The target is a KTSC domain-containing protein from Pontibacillus.

Target sequence: MVQTTQFDQRKWNLKTFDKIGYDHDEKRLYIFYLNGSIVEFSNIEEGMVFQFIVSINKESFVKDTFYRYFLNRVIYKEASLSC

Starting nanobody, numbered sequentially along the chain: QVQLVESGGGLVQAGDSLRLSCAASGRNLGDKAVAWFRQAPGKEREFVAAIKLSTGSTYYADSVRGRFTISKDNAKNTVNLRMNSLKSEDTAIYYCAAFPYLSSYSGYLRPDDFYWGQGTQVTVSS

The two are predicted to dock like this:
């Protein structure tokens, strides 16, 4: 089951996304981009999700941690309905 | 609405144990997550351990796994961090925090939705 959290975009200075989802059983993190894309990150332990949620620079965290060290894929794009 | 107070810090020698407590005043913490962070002088604040109050699930930074244990005491409305085999690199101010975590919360999570304590100093001399 995917649980989601939405962040106040202005208070967190977010430009590209404001919502994440986490599936604890599958250890998958989802980032819901404002452009309609959804990206899945694999093998995300929940301790890493805690670190992300409290981080001040969330977009840097996504770039420097999630994209850098974890397998990821686009699972939905606004312009494509084929999944 | 929620006030957090850390206690249990002090000066100890390497190899010693300490027990930190994070007390919530006025009400239960509910289904929040409670986490411990620490900050050494000149360093960034780092994650130490967390507990999800709804499930009791616990999580640890690699640097403390096997040495530290986080637990909750529902009777006292506290979250405790038992620290064994302390090392000089564990020297820091330890903070507890409570925050909503992946709940069906209908609002937008803001930085000021996090409730932080004032910190307790742990000093480990070698």
């Amino acid at each position: 089951m995917v649980q989601t959290t939405q962040f106040d975009q202005r208070k967190w200075n977010l430009k590209t996304f404001d919502k994440i989802g986490y599936d604890h059983d599958e250890k998958r993190l989802y980032i819901f981009y404002l452009n309609g894309s959804i990206v899945e990150f694999s093998n995300i332990e929940e301790g890493m999700v805690f670190q992300f949620i409290v981080s001040i620079n969330k977009e840097s965290f996504v770039k420097d941690t999630f994209y850098r060290y974890f397998l990821n894929r686009v699972i939905y794009k606004e312009a494509s309905l084929s999944c | 609405q929620v006030q957090l107070v850390e206690s249990g810090g002090g000066l100890v020698q390497a190899g010693d144990s300490l027990r930190l407590s994070c007390a919530a005043s006025g009400r239960n913490l509910g289904d929040k997550a409670v986490a411990w962070f620490r900050q050494a002088p000149g360093k960034e604040r780092e994650f130490v351990a967390a507990i999800k109050l709804s499930t009791g699930s616990t999580y640890y930074a690699d640097s403390v796994r096997g040495r530290f244990t986080i637990s909750k005491d529902n009777a006292k409305n506290t979250v405790n961090l038992r620290m064994n085999s302390l090392k000089s690199e564990d020297t820091a101010i330890y903070y507890c925090a409570a925050f909503p975590y992946l709940s069906s919360y209908s609002g937008y999570l803001r930085p000021d939705d996090f409730y932080w304590g004032q910190g307790t100093q742990v000093t480990v001399s070698s």

All structures and binding changes described here are computed predictions, not experimental observations.

The first variant, F99Y+Y101D, is expected to be a much weaker binder than the starting design, its parent. In the parent's CDR3, F99 rests against the target's F50, I53 and V54, while Y101 hydrogen-bonds to the target's E46 and covers V49, F50 and I53. The variant cannot be placed reliably. An aspartate would remove a ring from this nonpolar patch and bring negative charge near E46, although the pair does not separate the two effects.

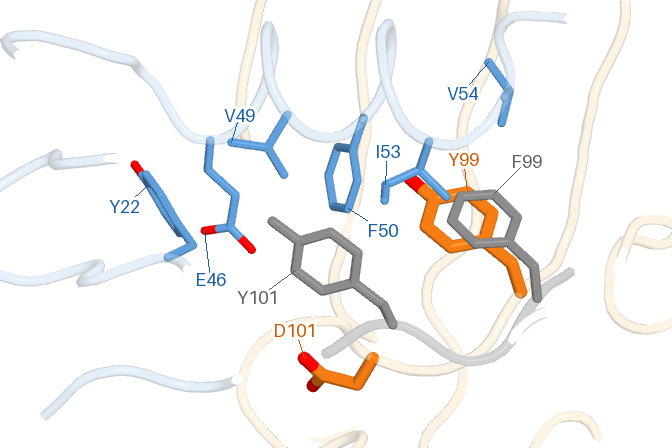
F99Y+Y101D near the target's E46, F50, I53 and V54, with old side chains in gray, new ones in orange and target residues in blue. The close-ups each come from a single predicted structure, whose polar contacts are dashed; the text counts only contacts that most of the models share.

With Y108N+P111N, the modelled interaction gets weaker. N108 still meets the target's F7 and D8 but loses the tyrosine's hydrogen bond to Q6. N111 stays against the target's W12 and trades proline's packing with K11 for a hydrogen bond to its backbone. Small polar side chains may be poor substitutes for the two rings.

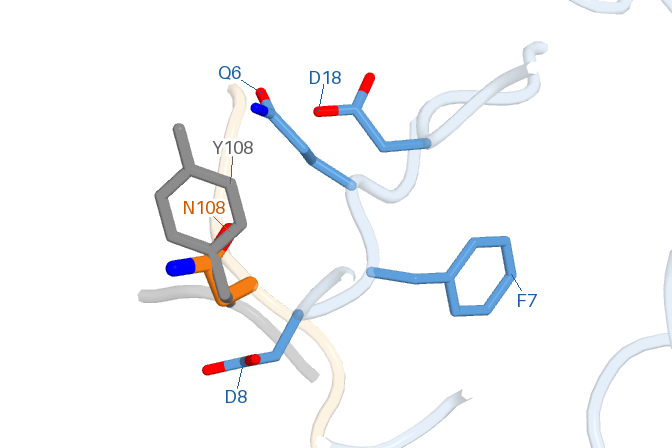
Y108N beside the target's Q6, F7, D8 and D18.

Y101V+R110M is a poorer predicted binder, and its position on the target is uncertain. Valine cannot reproduce the tyrosine's hydrogen bond to the target's E46, and methionine replaces an arginine that lay against the target's D8. Either change could contribute.

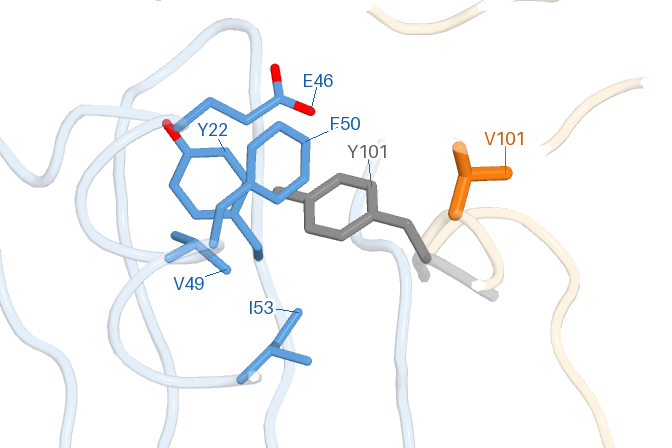
Y101V with the target's E46, V49, F50 and I53.

Y101L alone also weakens the modelled interaction, again leaving no dependable binding geometry. Leucine is hydrophobic enough for the target's V49, F50 and I53, so the position probably needs more: the flat ring, the hydroxyl that reaches E46, or both.

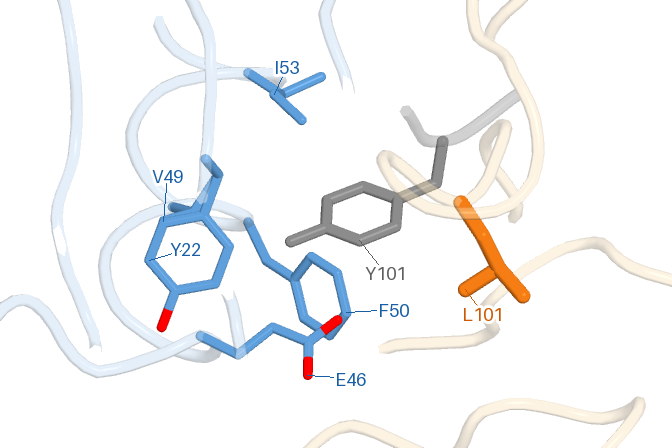
Y101L facing the target's E46, V49, F50 and I53.

The neighboring mutation L102S is expected to give a weaker binder. The parent's leucine nestles against the target's Y22 and I53, and its backbone hydrogen-bonds to Q3 and T5. The variant has no well-defined placement. Serine retains the same backbone groups, which suggests that the leucine side chain helps seat this stretch of the loop.

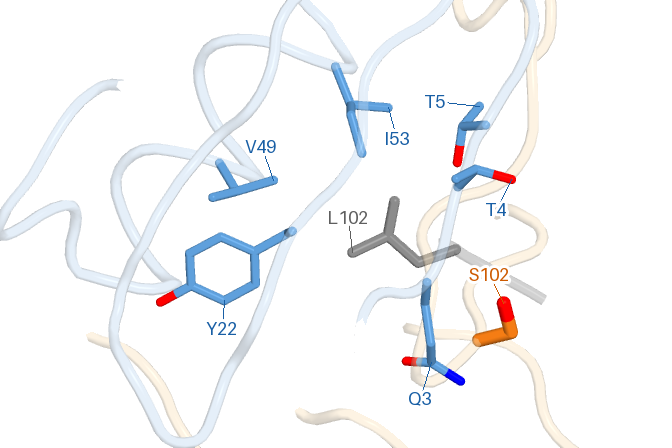
L102S laid onto the parent's pose, near the target's Q3, T5, Y22 and I53.

R110S makes a better predicted binder. The arginine touched the target's D8 without forming a salt bridge, whereas the serine lies against the target's K11. Removing a long, positive side chain near that lysine may relieve repulsion or crowding. This variant becomes the parent.

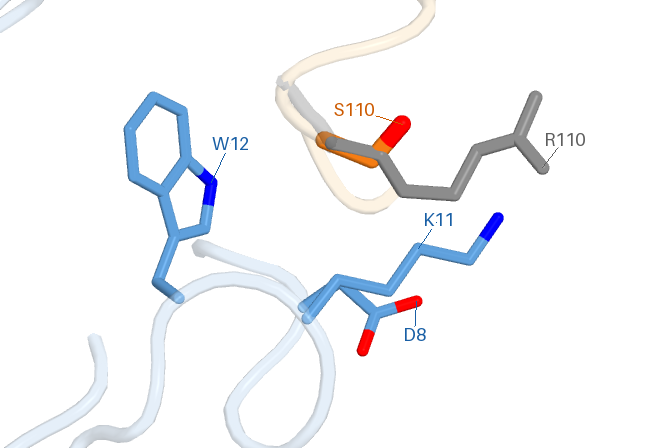
R110S among the target's D8, K11 and W12.

For Y108E+P111R, the modelled interaction gets much weaker. E108 keeps contact with the target's Q6 but loses the hydrogen bond and the packing with F7, and it places a negative charge close to D8. R111 still touches the target's W12 but no longer K11. Repulsion from D8 is a plausible cause, though the loss of proline may matter too.

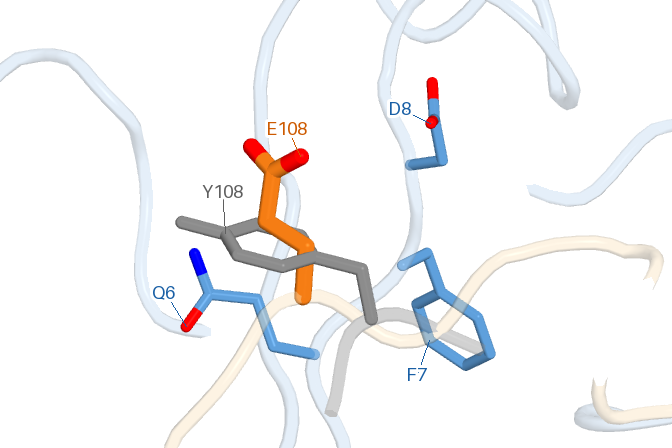
Y108E next to the target's Q6, F7 and D8.

L109I leaves predicted binding essentially unchanged. Isoleucine gives up contact with the target's F7 but keeps T5, along with the main-chain hydrogen bonds to Q6, D8 and W12. Their survival may explain why the swap is tolerated. The parent keeps its leucine.

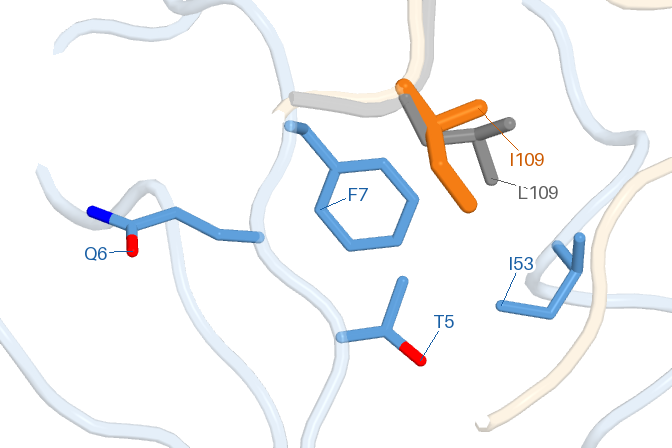
L109I with the target's T5, Q6, F7 and I53.

F99Y+S103G is expected to be a stronger binder, and both mutations are carried forward. Y99 preserves the ring's contacts with the target's F50, I53 and V54 and adds a hydrogen bond to the backbone of F50. Position 103 only grazes the target's N-terminal strand, before and after. The new bond is an attractive explanation, but glycine could also help the loop settle. Since tyrosine is accommodated at 99, Y101D looks the likelier source of the first variant's loss.

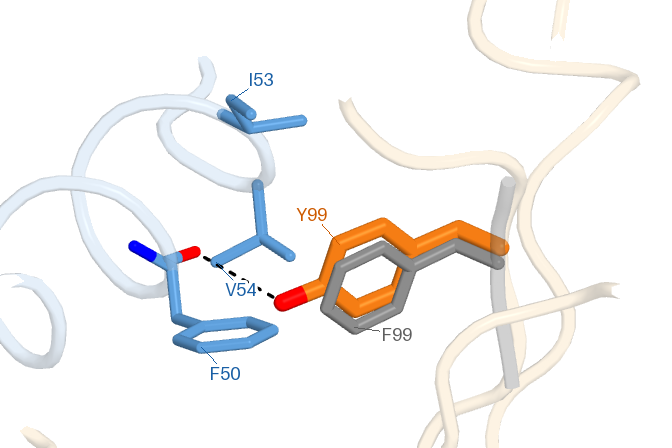
F99Y against the target's F50, I53 and V54.

L109N+P111D is a far poorer predicted binder, with no trustworthy arrangement on the target. In the parent, L109 lies against the target's F7, and P111 against K11 and W12. Polar replacements would be ill suited to these aromatic neighbors and might also unsettle the main-chain hydrogen bonds at 109.

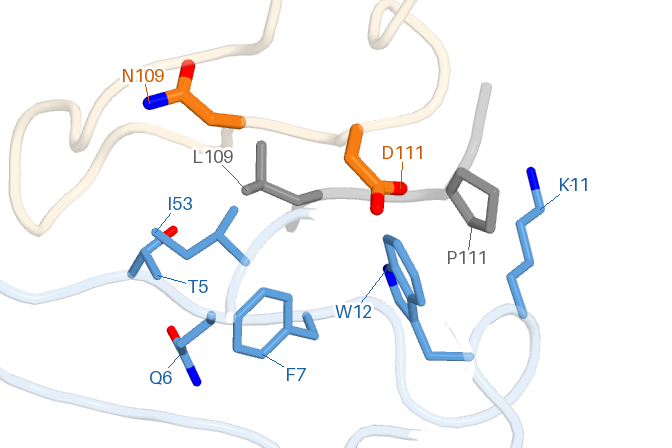
L109N+P111D superposed on the parent's pose, near the target's F7, K11 and W12.

Y99R+Y101R greatly weakens the modelled interaction, and the complex is no longer well defined. Both tyrosines covered the target's helix around F50 and I53, and both made hydrogen bonds. Arginine could in principle pair with the target's E46, but two charged, flexible chains are probably a poor cover for so nonpolar a surface.

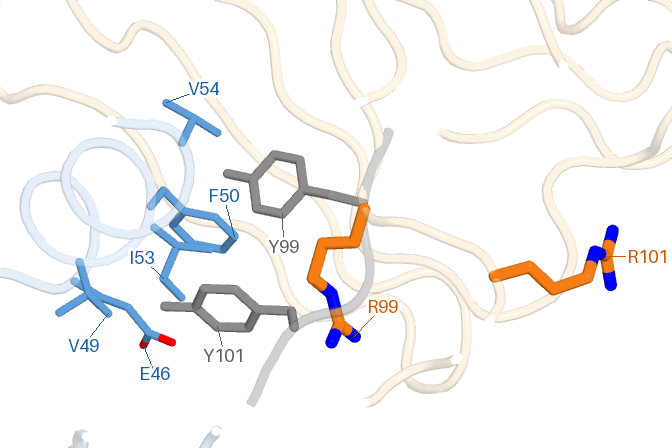
Y99R+Y101R laid onto the parent's pose, beside the target's E46, F50, I53 and V54.

L102S+P111I is expected to be a much weaker binder. In this parent, L102 contacts the target's Q3, T5 and Y22, and P111 its K11 and W12; the variant's own contacts are uncertain. L102S was already unfavorable alone. The larger loss here hints that isoleucine cannot stand in for proline, though the parent has changed since then.

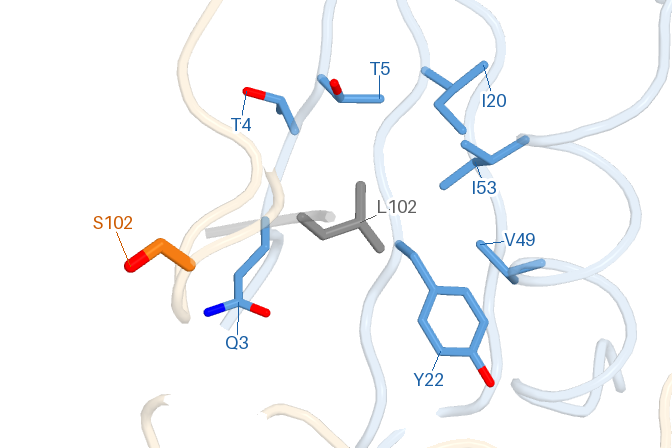
L102S overlaid on the parent's pose, with the target's Q3, T5, Y22 and I53.

With G103E+G107A, the modelled interaction gets weaker. Both CDR3 glycines sit at the fringe of the interface. E103 finds no stable partner, and A107 merely brushes the target's Q6, as glycine did. Meanwhile the binder's L102 shifts from the target's Q3 and T5 toward V49, so the cost may be an indirect one of loop shape.

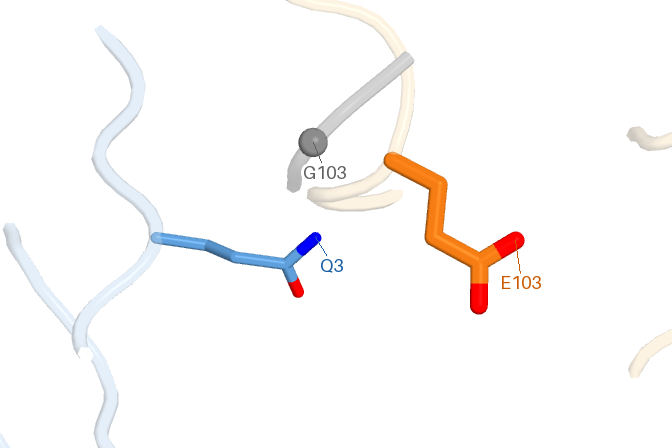
G103E near the target's Q3.

Y59H, in CDR2, gives a better predicted binder and is kept. The smaller ring maintains the tyrosine's contacts with the target's E46 and F50 and drops the one with H24. Histidine could suit the acidic E46, but no new bond appears, and the contacts do not explain the gain.

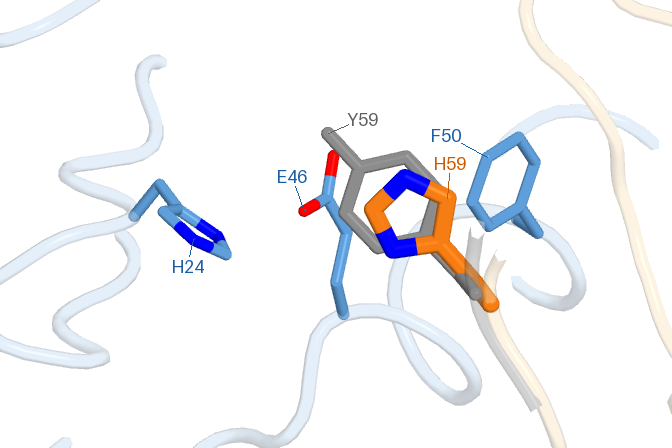
Y59H beside the target's H24, E46 and F50.

Y108I+F114I is expected to be a stronger binder and becomes the parent. I108 loses the hydrogen bond to the target's Q6 yet still packs with Q6, F7 and D8. I114 keeps the target's W12 and V54 but lets go of I53. Elsewhere, the binder's A33 and L109 regain contact with the target's F50 and T5, respectively. The interface may settle better around smaller side chains, but neither mutation can be credited alone.

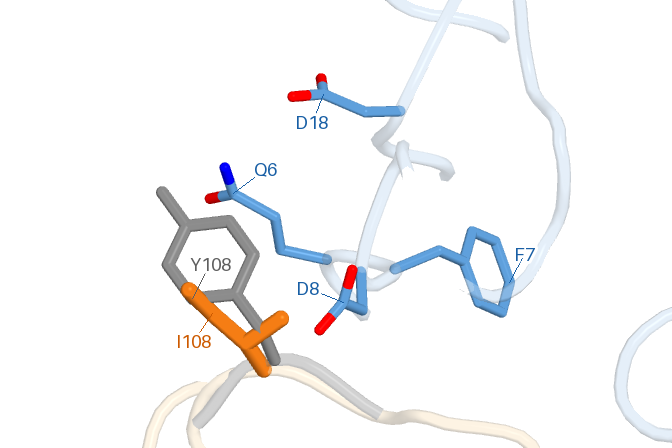
Y108I with the target's Q6, F7, D8 and D18.

I108R+L109I strengthens the modelled interaction, and both mutations are retained. R108 stays against the target's Q6 and F7, hydrogen-bonds to the backbone of F7 and forms a salt bridge with D18. I109 reproduces the leucine's contacts. Because L109I was neutral in an earlier parent, arginine is the likelier contributor, bringing positive charge to an acidic region where the glutamate variant fared poorly.

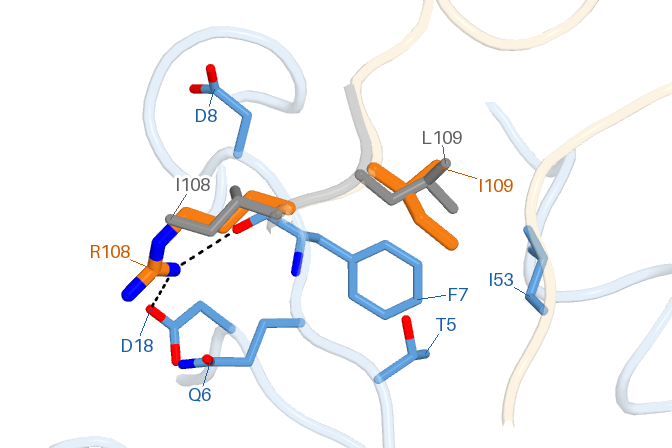
I108R+L109I among the target's T5, Q6, F7, D8 and D18.

This last variant is the best overall. It carries Y59H, F99Y, S103G, Y108R, L109I, R110S and F114I, has a confidently modelled interface, and is expected to be a much stronger binder than the starting design.

Final sequence: QVQLVESGGGLVQAGDSLRLSCAASGRNLGDKAVAWFRQAPGKEREFVAAIKLSTGSTHYADSVRGRFTISKDNAKNTVNLRMNSLKSEDTAIYYCAAYPYLGSYSGRISPDDIYWGQGTQVTVSS

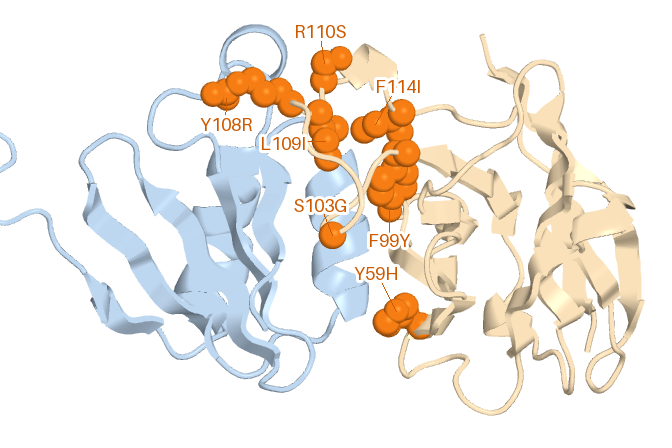
The final complex, with the target in pale blue, the binder in pale orange and the side chains that differ from the start as orange spheres.

The predictions favor a binder that covers the target's helix from E46 to V54 with aromatic rings able to hydrogen-bond, namely tyrosines at 99 and 101. The binder's K52 pairs with the target's E46, H59 adjoins it, and framework residues F37, F47 and W116 extend the nonpolar cover.

Along the target's N-terminal segment, the preferred binder side chains are leucine at 102, arginine at 108 reaching the target's D18, and leucine or isoleucine at 109, whose main chain bonds to the target's Q6, D8 and W12. Around the target's K11 and W12, the predictions favor a small serine at 110 and proline at 111, and accept isoleucine at 114.

Changes to avoid are aliphatic or charged replacements for Y101 and serine at 102. On the evidence of paired mutations only, the predictions also discourage arginine at 99, negative charge at 108, a polar side chain at 109, replacing P111, and filling in the glycines at 103 and 107.